Fitting an antibody Fv to a DUF503 domain-containing protein

The chemical problem at this site on a DUF503 domain-containing protein from Fusobacteriaceae is that opposite charges and greasy side chains lie close together. Its strands and an adjoining helix present lysines and carboxylates among valines, isoleucines and aromatic rings, so a binder has to cover nonpolar surface without stranding a charge away from water.

The target sequence is: MYVAAVKIKIRFVISFSLKDKRMRLRSIKDKFTSKFKTQLTEVELQDNKNFTVLGFSFVTGSYSLAQSIEGKMVAYIEDNCEDEIVDIDSYIEKF

The starting Fv is: VH: EVQLQESGPSLVKPSQTLSLTCSVTGVSVSLYKLNWIRKFPGNKFEYMGYINNGGDIYYNPSLKSRISFTRDTSKNQFYLKLNSVTTEDTATYYCAIERLEIWGAGTTVTVSS VL: DVVMTQSPVSLPVSLGDQASISCRSSQSLEGSSLYNQVHWFLQKPGQSPKLLIYKTSKRASGVPDRFSGSGSGTDFTFKISRVEAEDLGVYFCFQFHSRGVTFGGGTKLEIK

Co-folded model of the target and the binder:
Amino acid sequence: MYVAAVKIKIRFVISFSLKDKRMRLRSIKDKFTSKFKTQLTEVELQDNKNFTVLGFSFVTGSYSLAQSIEGKMVAYIEDNCEDEIVDIDSYIEKF
Amino acid sequence: EVQLQESGPSLVKPSQTLSLTCSVTGVSVSLYKLNWIRKFPGNKFEYMGYINNGGDIYYNPSLKSRISFTRDTSKNQFYLKLNSVTTEDTATYYCAIERLEIWGAGTTVTVSS
Amino acid sequence: DVVMTQSPVSLPVSLGDQASISCRSSQSLEGSSLYNQVHWFLQKPGQSPKLLIYKTSKRASGVPDRFSGSGSGTDFTFKISRVEAEDLGVYFCFQFHSRGVTFGGGTKLEIK
């Protein structure tokens, strides 16, 4: 079994209030969970107006399938978020 | 404007520890991924690893027994230590931010008796 | 391990010529748009590396439109539509993996 854990760092184009940031993130989190049935969670920089780090994880039977699923999930975030992904930290390990 | 500058000794003897500093201006090191990369004679680059905004560290497996990264957010600096150096560690060492968007000018280190 | 093979090693051109540089990854990271992306930088003598193309085809800020990139899967190409004297140096491709980075061996662009 392979476990994938992914963190995605996003820089906001427009500086928001923390309230507006959280509303914006709720939209992408809800869409992502509906599409993939997997939680997307803000895991770092929760109190920073200009950045967020979103995280998700999943399990699969093969390494190549893990890479494929991860790529589709990240692409979905990119397509449904106007802001730039500035870093991705990905970890795929055999369990 | 983001700028990075590497500093440290230009000459290190075999078996000693190489210590390098990356000084960062224009952004806080606490908000960015910081990378070490080295370039060997003959234009061969090697990725050494990173420390990210959360303090998570990745080391290139080929180096993991000899290498450590630290940072000082109050000085806005990022550090490399490489233990037990040999002549094969002779290289130009660079720091870079995030996904290698901005690099320092590099510092050349020669390992020689 | 993933190996990036870059060709040619040396590329002599005349000013105004088109230059084309190839980069091939030893492994296709199927279904991952992030892992099948190649990035390009230039290092001029005595200068820091300068990113030119990221995510295969996107120009970095301030990079002239004579520079372009393309490719998919394992095969990627970097082009200069009209070489200028300031373009001299060594061009490198690189690719991100899970947590690491792999670099090409470099292509020296030189004037005939």

Numbering runs sequentially along each chain, with no antibody scheme applied. Binder residues are marked heavy or light, and all others belong to the target. Every structure and outcome here is computed, and none has been checked by experiment. Each round applies its substitutions to the best design so far.

Round 1 combines heavy p.Lys33Tyr and p.Glu98Ile with light p.Glu30Phe and p.Leu34Ile. Heavy Lys33 in CDR-H1 forms a salt bridge with Asp87, and heavy Glu98 in CDR-H3 with Lys9. In CDR-L1, light Glu30 grazes Ser68 and light Leu34 rests against Val74 and Ile88. Predicted affinity falls sharply, and the variant has no reliable pose. Leaving target charges without partners is a plausible cause.

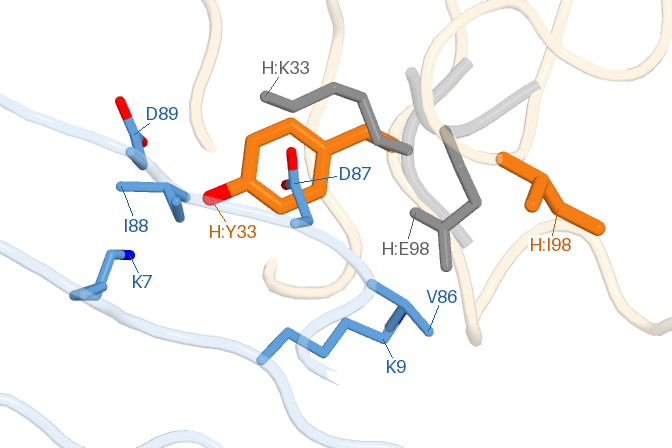
Heavy p.Lys33Tyr and p.Glu98Ile, with old side chains gray, new ones orange, and target residues including Lys9 and Asp87 blue. The close-ups each come from a single predicted structure, whose polar contacts are dashed; the discussion ignores those that don't recur across predictions.

Round 2 makes heavy p.Glu98Gly and light p.Gly31Ala, p.Ser32Thr and p.Leu34Phe. Heavy Glu98 pairs with Lys9, light Gly31 and Ser32 skim the helix around Gly71, and light Leu34 meets Val74 and Ile88. This is expected to be a much weaker binder. It cannot be placed confidently, perhaps because glycine offers Lys9 no countercharge.

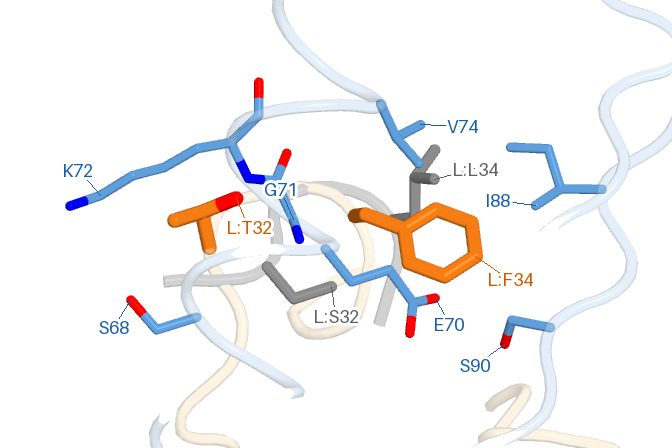
Light p.Leu34Phe and p.Ser32Thr near target Gly71, Val74 and Ile88.

Round 3 brings heavy p.Asn53Arg and light p.Ser32Asn and p.Tyr35Phe. Heavy Asn53 in CDR-H2 hydrogen-bonds to Glu44, light Ser32 brushes Gln67, and light Tyr35 hydrogen-bonds to Glu70 and Ser90. Predicted affinity decreases greatly. There is no trustworthy complex to inspect, but an arginine near Glu44 might also face repulsion from Lys9.

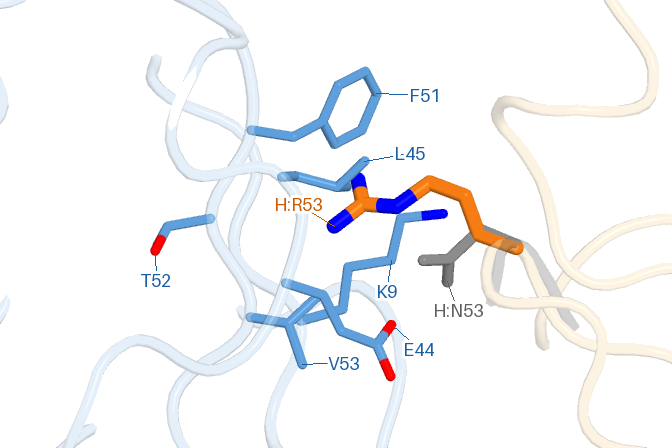
Heavy p.Asn53Arg beside target Lys9, Glu44 and Leu45.

Round 4 tries heavy p.Tyr50Lys and p.Asp56Lys with light p.Lys55Trp and p.Ser98Thr. Heavy Tyr50 hydrogen-bonds to Asp89, heavy Asp56 pairs with Lys7, light Lys55 in CDR-L2 pairs with Glu78, and light Ser98 in CDR-L3 grazes Tyr63 and Ser90. Predicted affinity falls steeply, with no dependable pose. Reversing the charge at one salt bridge and removing it at another probably contributes.

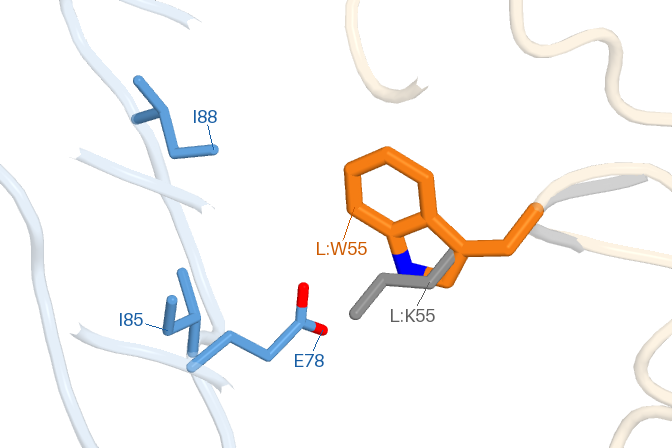
Light p.Lys55Trp with target Glu78, Ile85 and Ile88.

In round 5, heavy p.Lys33Val accompanies light p.Ser32Thr, p.Tyr35Trp and p.Ser98Ala. Heavy Lys33 is the partner of Asp87, light Tyr35 bonds to Glu70 and Ser90, and the serines make only glancing contact. A much weaker binder is expected, and its placement is uncertain. As in round 1, losing the charge opposite Asp87 is a suspect.

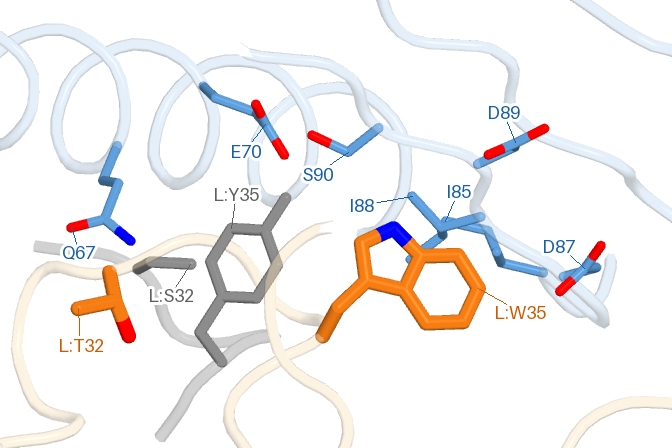
Light p.Tyr35Trp and p.Ser32Thr near target Gln67, Glu70 and Ile88.

Round 6 introduces heavy p.Leu31Arg and p.Gly54Ser with light p.Leu34Ile. The heavy Leu31 backbone hydrogen-bonds to Lys9, heavy Gly54 just reaches Glu44, and light Leu34 lies on Val74 and Ile88. Predicted affinity decreases markedly, so the starting design still stands. No convincing pose emerges, although a new positive charge beside Lys9 could be unfavorable.

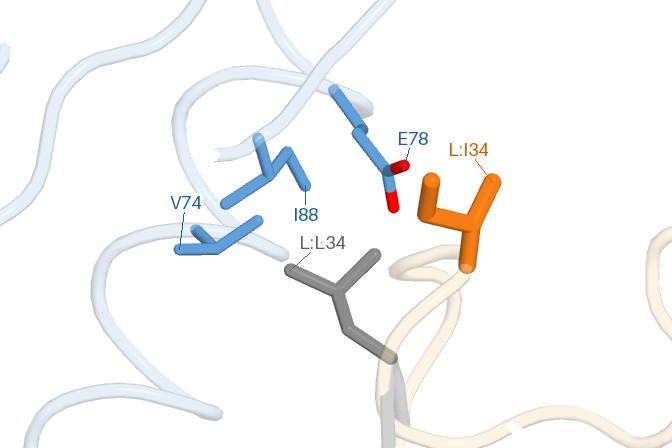
Light p.Leu34Ile with target Val74, Glu78 and Ile88.

Round 7 combines heavy p.Tyr50Ala and p.Arg99Trp with light p.Ser33Gln and p.Tyr35Trp. Heavy Tyr50 bonds to Asp89, heavy Arg99 lies against Val86 and Asp87, light Ser33 grazes Ala75, and light Tyr35 bonds to Glu70 and Ser90. Predicted affinity rises, and all four substitutions are carried forward. Light Trp35 now rests on Asp87 and Ile88, and heavy Trp99 on Val86, while heavy Ala50 and light Gln33 make no lasting contact. Heavy Glu98 also reaches Val86 and no longer sits close to the like charge of Asp87. Better strand coverage and less repulsion may outweigh the lost hydrogen bonds. The same light tryptophan appeared in round 5, so its companions matter.

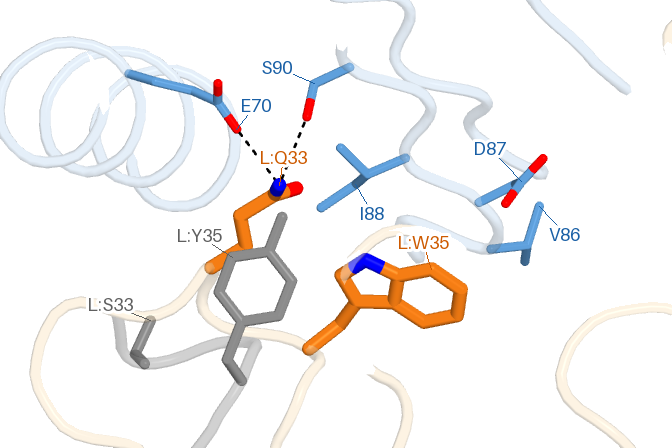
Light p.Tyr35Trp and p.Ser33Gln near target Glu70, Asp87 and Ile88.

Round 8 makes heavy p.Glu98Val and p.Glu101Asp with light p.Trp35Ser and p.Tyr54Phe. Heavy Glu98 and Glu101 pair with target Lys9 and Arg11 respectively, light Trp35 covers Asp87 and Ile88, and light Tyr54 in the framework brushes Glu84. Predicted affinity falls a long way, leaving the pose unresolved. Removing both the Lys9 partner and a broad ring is probably costly.

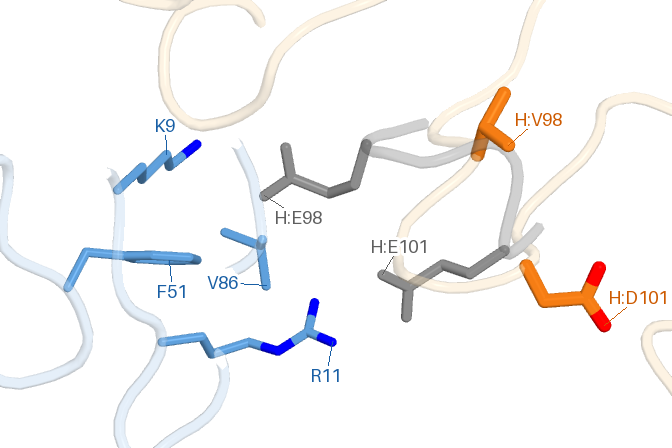
Heavy p.Glu98Val and p.Glu101Asp beside target Lys9, Arg11 and Val86.

Round 9 joins heavy p.Tyr32Asp to light p.Leu34Phe and p.Ser98Lys. Heavy Tyr32 leans on Phe51, light Leu34 now has no persistent contact, and light Ser98 skims Ile88 and Ser90. The variant is expected to be a far weaker binder and has no reliable placement. Aspartate is presumably a poor replacement for a ring against phenylalanine.

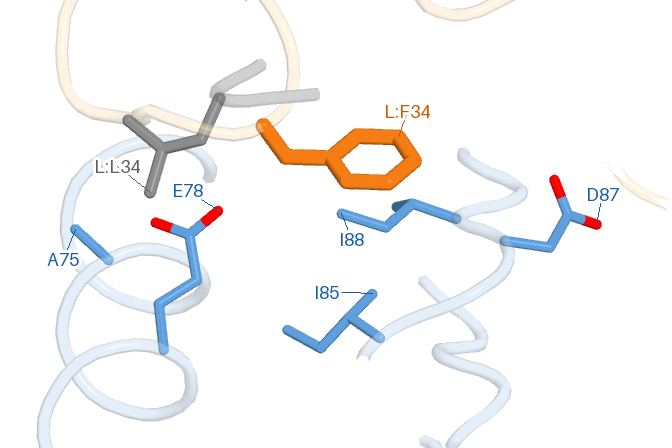
Light p.Leu34Phe near target Ala75, Ile85 and Ile88.

Round 10 applies heavy p.Tyr32Glu, p.Asp56Glu and p.Glu98Ile with light p.Arg99Lys. The old heavy residues engage target Phe51, Lys7 and Lys9 respectively, while light Arg99 pairs with Asp89 and hydrogen-bonds to Tyr91. Predicted affinity decreases sharply, without a credible pose. The lost ring and Lys9 partner are likely culprits, though even charge-preserving substitutions alter the reach of a salt bridge.

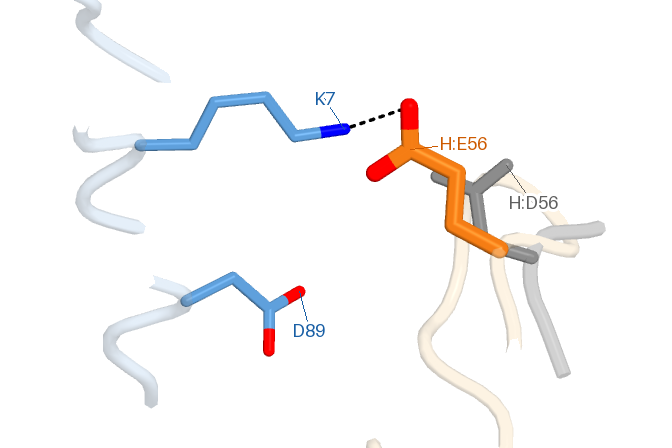
Heavy p.Asp56Glu with target Lys7 and Asp89.

Round 11 tries heavy p.Asn53His and p.Trp99Gly with light p.Ser32Leu and p.His97Tyr. Heavy Asn53 touches Lys9 and bonds to Glu44, heavy Trp99 covers Val86, and neither light residue has a regular target partner. Predicted affinity increases, and the set is kept. Heavy His53 preserves the asparagine's contacts and adds Leu45, light Leu32 meets Gln67, and light Lys55 gains a hydrogen bond to the Ile85 backbone. Heavy Gly99 scarcely reaches Val86, and light Tyr97 stays unengaged. Histidine plausibly helps by combining hydrogen bonding with a flat packing surface, and the heavy tryptophan appears dispensable here.

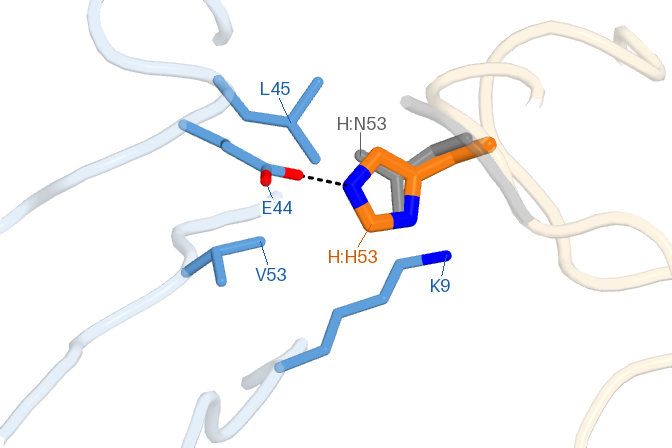
Heavy p.Asn53His among target Lys9, Glu44 and Leu45.

Round 12 makes heavy p.Asp56Tyr and light p.Ser98Leu and p.Arg99Ala. Heavy Asp56 pairs with Lys7, light Ser98 has no stable contact, and light Arg99 holds Asp89 and Tyr91. Predicted affinity falls. Heavy Tyr56 only grazes Lys7, light Leu98 brushes Tyr63, and light Ala99 disengages. Heavy Asn52 gains a bond to Asp89 and light Leu34 meets Ile88, apparently too little to repay the lost salt bridges.

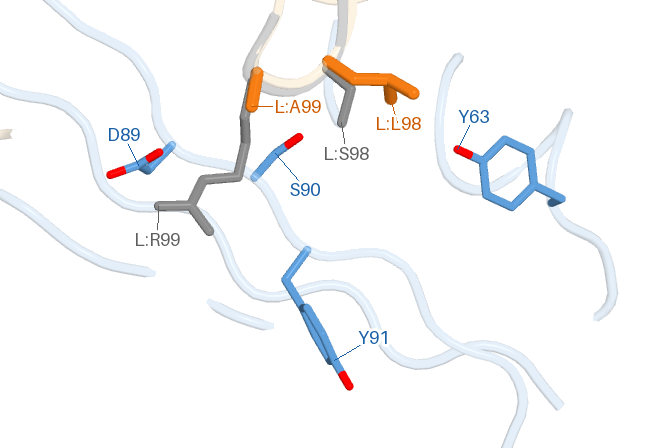
Light p.Arg99Ala and p.Ser98Leu near target Tyr63, Asp89 and Tyr91.

Round 13 combines heavy p.Leu31Trp and p.Asn52Leu with light p.Lys55Arg. Heavy Leu31 touches Phe51 and bonds through its backbone to Lys9, and heavy Asn52 skims Asp89. Light Lys55 engages Glu78, Glu84 and the Ile85 backbone. A much weaker binder is expected. Heavy Trp31 keeps the backbone bond but loses Phe51, heavy Leu52 still skims Asp89, and light Arg55 retains only Glu78. Heavy His53 trades Glu44 and Leu45 for Asp87, and heavy Asp56 loses Lys7. Despite gains such as a heavy Gly54 backbone bond to Glu44, this suggests that the new side chains disturb the fit of CDR-H2.

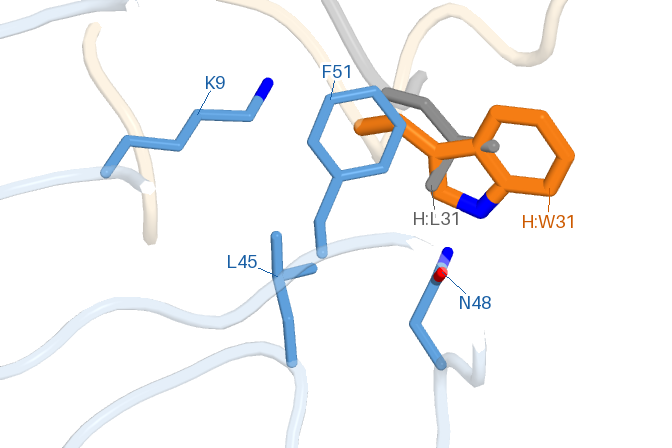
Heavy p.Leu31Trp beside target Lys9, Leu45 and Phe51.

Round 14 brings heavy p.Tyr32Asp and p.Gly99Leu with light p.Gly31His. Heavy Tyr32 rests on Phe51, heavy Gly99 grazes Val86, and light Gly31 skims Gln67 and Ser68. Predicted affinity decreases greatly. Heavy Asp32 hardly reaches Phe51, heavy Leu31 loses it too, light His31 finds no partner, and light Leu32 leaves Gln67. Heavy Leu99 gains packing against Val86, as does light Leu34 against Val74 and Ile88, but uncovering Phe51 probably costs more.

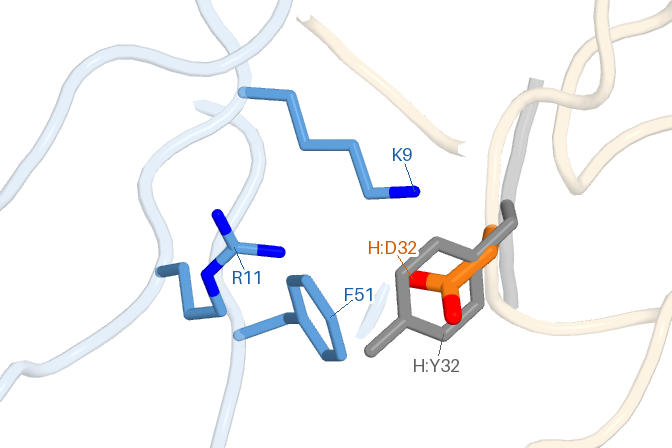
Heavy p.Tyr32Asp with target Lys9, Arg11 and Phe51.

In round 15, heavy p.Glu98Ala accompanies light p.Gly31Gln and p.Trp35Leu. Heavy Glu98 engages Lys9 and Val86, light Gly31 brushes the helix, and light Trp35 lies along Ile85 through Ile88. Predicted affinity falls steeply, and the pose is indeterminate. As in round 8, the carboxylate and ring disappear together, so either could be responsible.

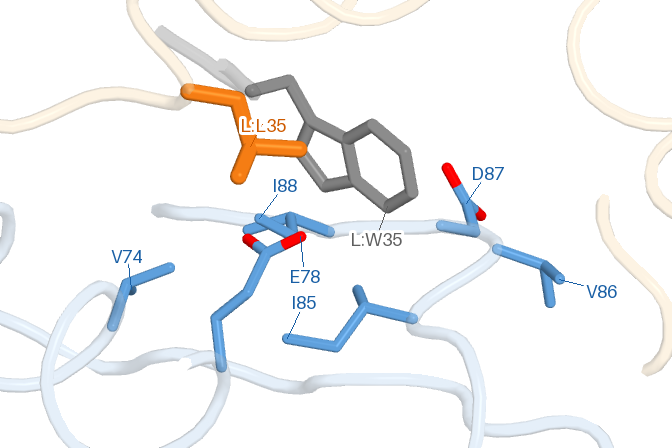
Light p.Trp35Leu near target Val74 and Ile85 through Ile88.

Round 16 applies heavy p.Glu101Pro and light p.Leu34Pro and p.Trp35Phe. Heavy Glu101 pairs with Arg11, light Leu34 lacks a consistent contact, and light Trp35 spans Ile85 through Ile88. The variant is expected to be a stronger binder and becomes the best design so far. Light Phe35 covers the same stretch, light Pro34 meets Val74, light Gln33 reaches Ile88, and heavy His53 adds a hydrogen bond to Lys9. Heavy Pro101 gives up Arg11, so that salt bridge appears expendable. A smaller ring and a stiffer loop may seat CDR-L1 more snugly.

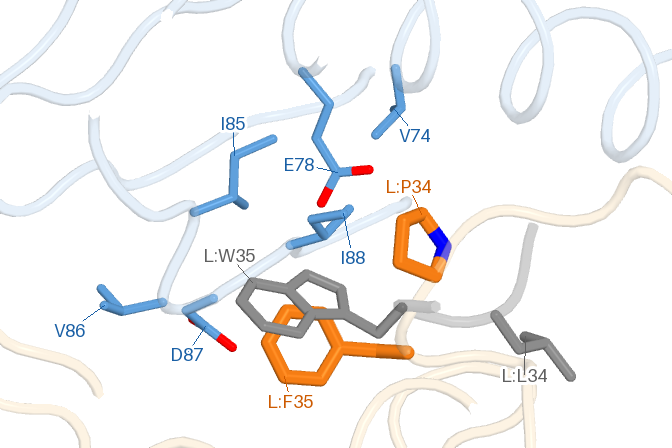
Light p.Trp35Phe and p.Leu34Pro near target Val74 and Ile85 through Ile88.

Round 17 makes heavy p.His53Gln and light p.Gly31Glu, p.Gln33Ser and p.Gln37Arg. Heavy His53 engages Lys9, Glu44 and Leu45. Light Gly31 skims the helix, light Gln33 lies against Glu70, Val74 and Ile88, and light Gln37 has no lasting contact. Predicted affinity decreases sharply. Heavy Gln53 reproduces the histidine's contacts, so they do not explain the result. Light Ser33 merely grazes Glu70, while light Glu31 brushes Gln67 and light Arg37 brushes Glu78. Lost packing at light position 33 is the most visible candidate.

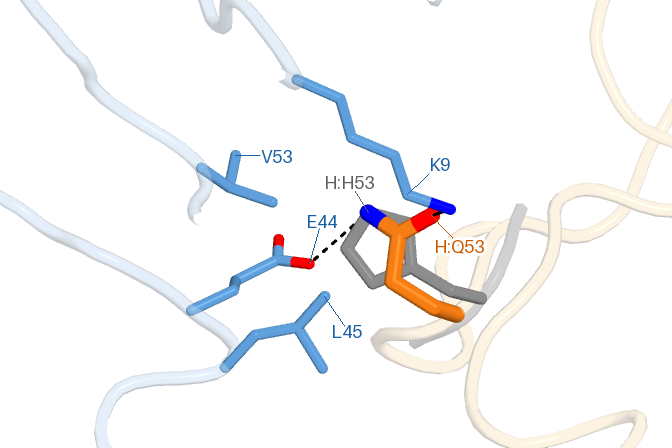
Heavy p.His53Gln among target Lys9, Glu44 and Leu45.

Round 18 combines heavy p.Lys33Tyr and p.Gly99Phe with light p.Phe35Tyr and p.Ser98Leu. Heavy Lys33 pairs with Asp87, heavy Gly99 grazes Val86, light Phe35 covers Ile85 through Ile88, and light Ser98 is unengaged. Predicted affinity falls heavily, with no dependable complex. Losing the Asp87 partner may again contribute, possibly along with crowding from the added bulk.

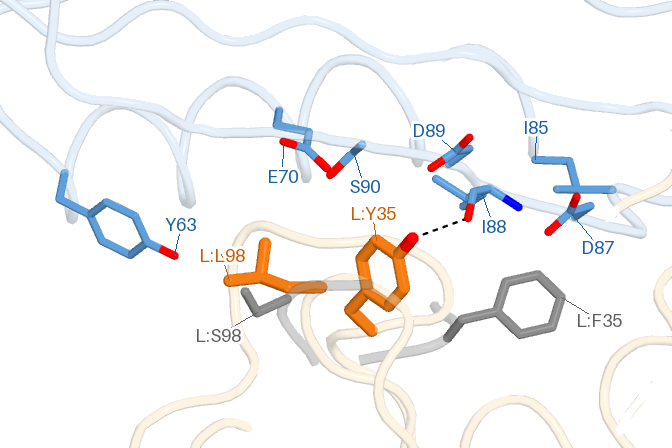
Light p.Phe35Tyr and p.Ser98Leu near target Tyr63, Ile88 and Ser90.

The overall best is the round 16 design, which also builds on rounds 7 and 11 and is expected to be a far stronger binder than the start. Its interface is predicted with confidence, and its sequence is: VH: EVQLQESGPSLVKPSQTLSLTCSVTGVSVSLYKLNWIRKFPGNKFEYMGAINHGGDIYYNPSLKSRISFTRDTSKNQFYLKLNSVTTEDTATYYCAIEGLPIWGAGTTVTVSS VL: DVVMTQSPVSLPVSLGDQASISCRSSQSLEGLQPFNQVHWFLQKPGQSPKLLIYKTSKRASGVPDRFSGSGSGTDFTFKISRVEAEDLGVYFCFQFYSRGVTFGGGTKLEIK

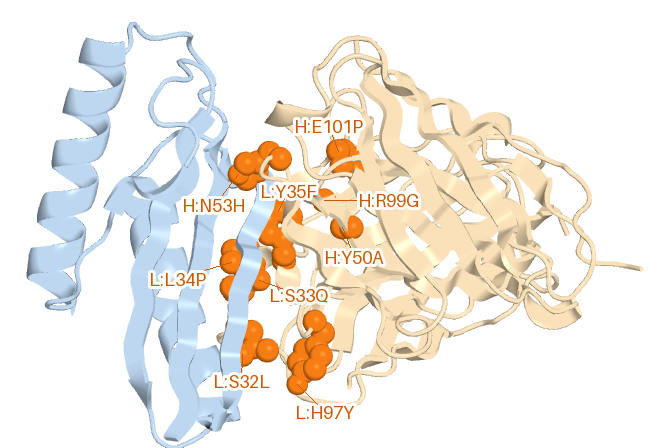
The whole final complex, with the target pale blue, the binder pale orange, and side chains that differ from the start as orange spheres.

The predictions favor matched charges around a closely packed strand, although substitutions always come in groups and each positional preference is an inference. The charged framework of the interface is heavy Glu98 facing target Lys9, heavy Asp56 facing Lys7, heavy Lys33 facing Asp87, light Lys55 facing Glu78, and light Arg99 facing Asp89. Predicted affinity falls in every round that replaces one of these binder residues.

For packing, they favor an aromatic ring at light position 35 along target Ile85 through Ile88, with light Gln33 and Pro34 against target Val74 and light Leu32 on Gln67. Heavy Leu31 and Tyr32 supply nonpolar cover for target Phe51, and heavy position 53 suits a side chain such as histidine that both packs and hydrogen-bonds between Lys9 and Glu44. They argue against removing or reversing those paired charges, putting an acid opposite Phe51, or adding bulk at the expense of contacts already in place.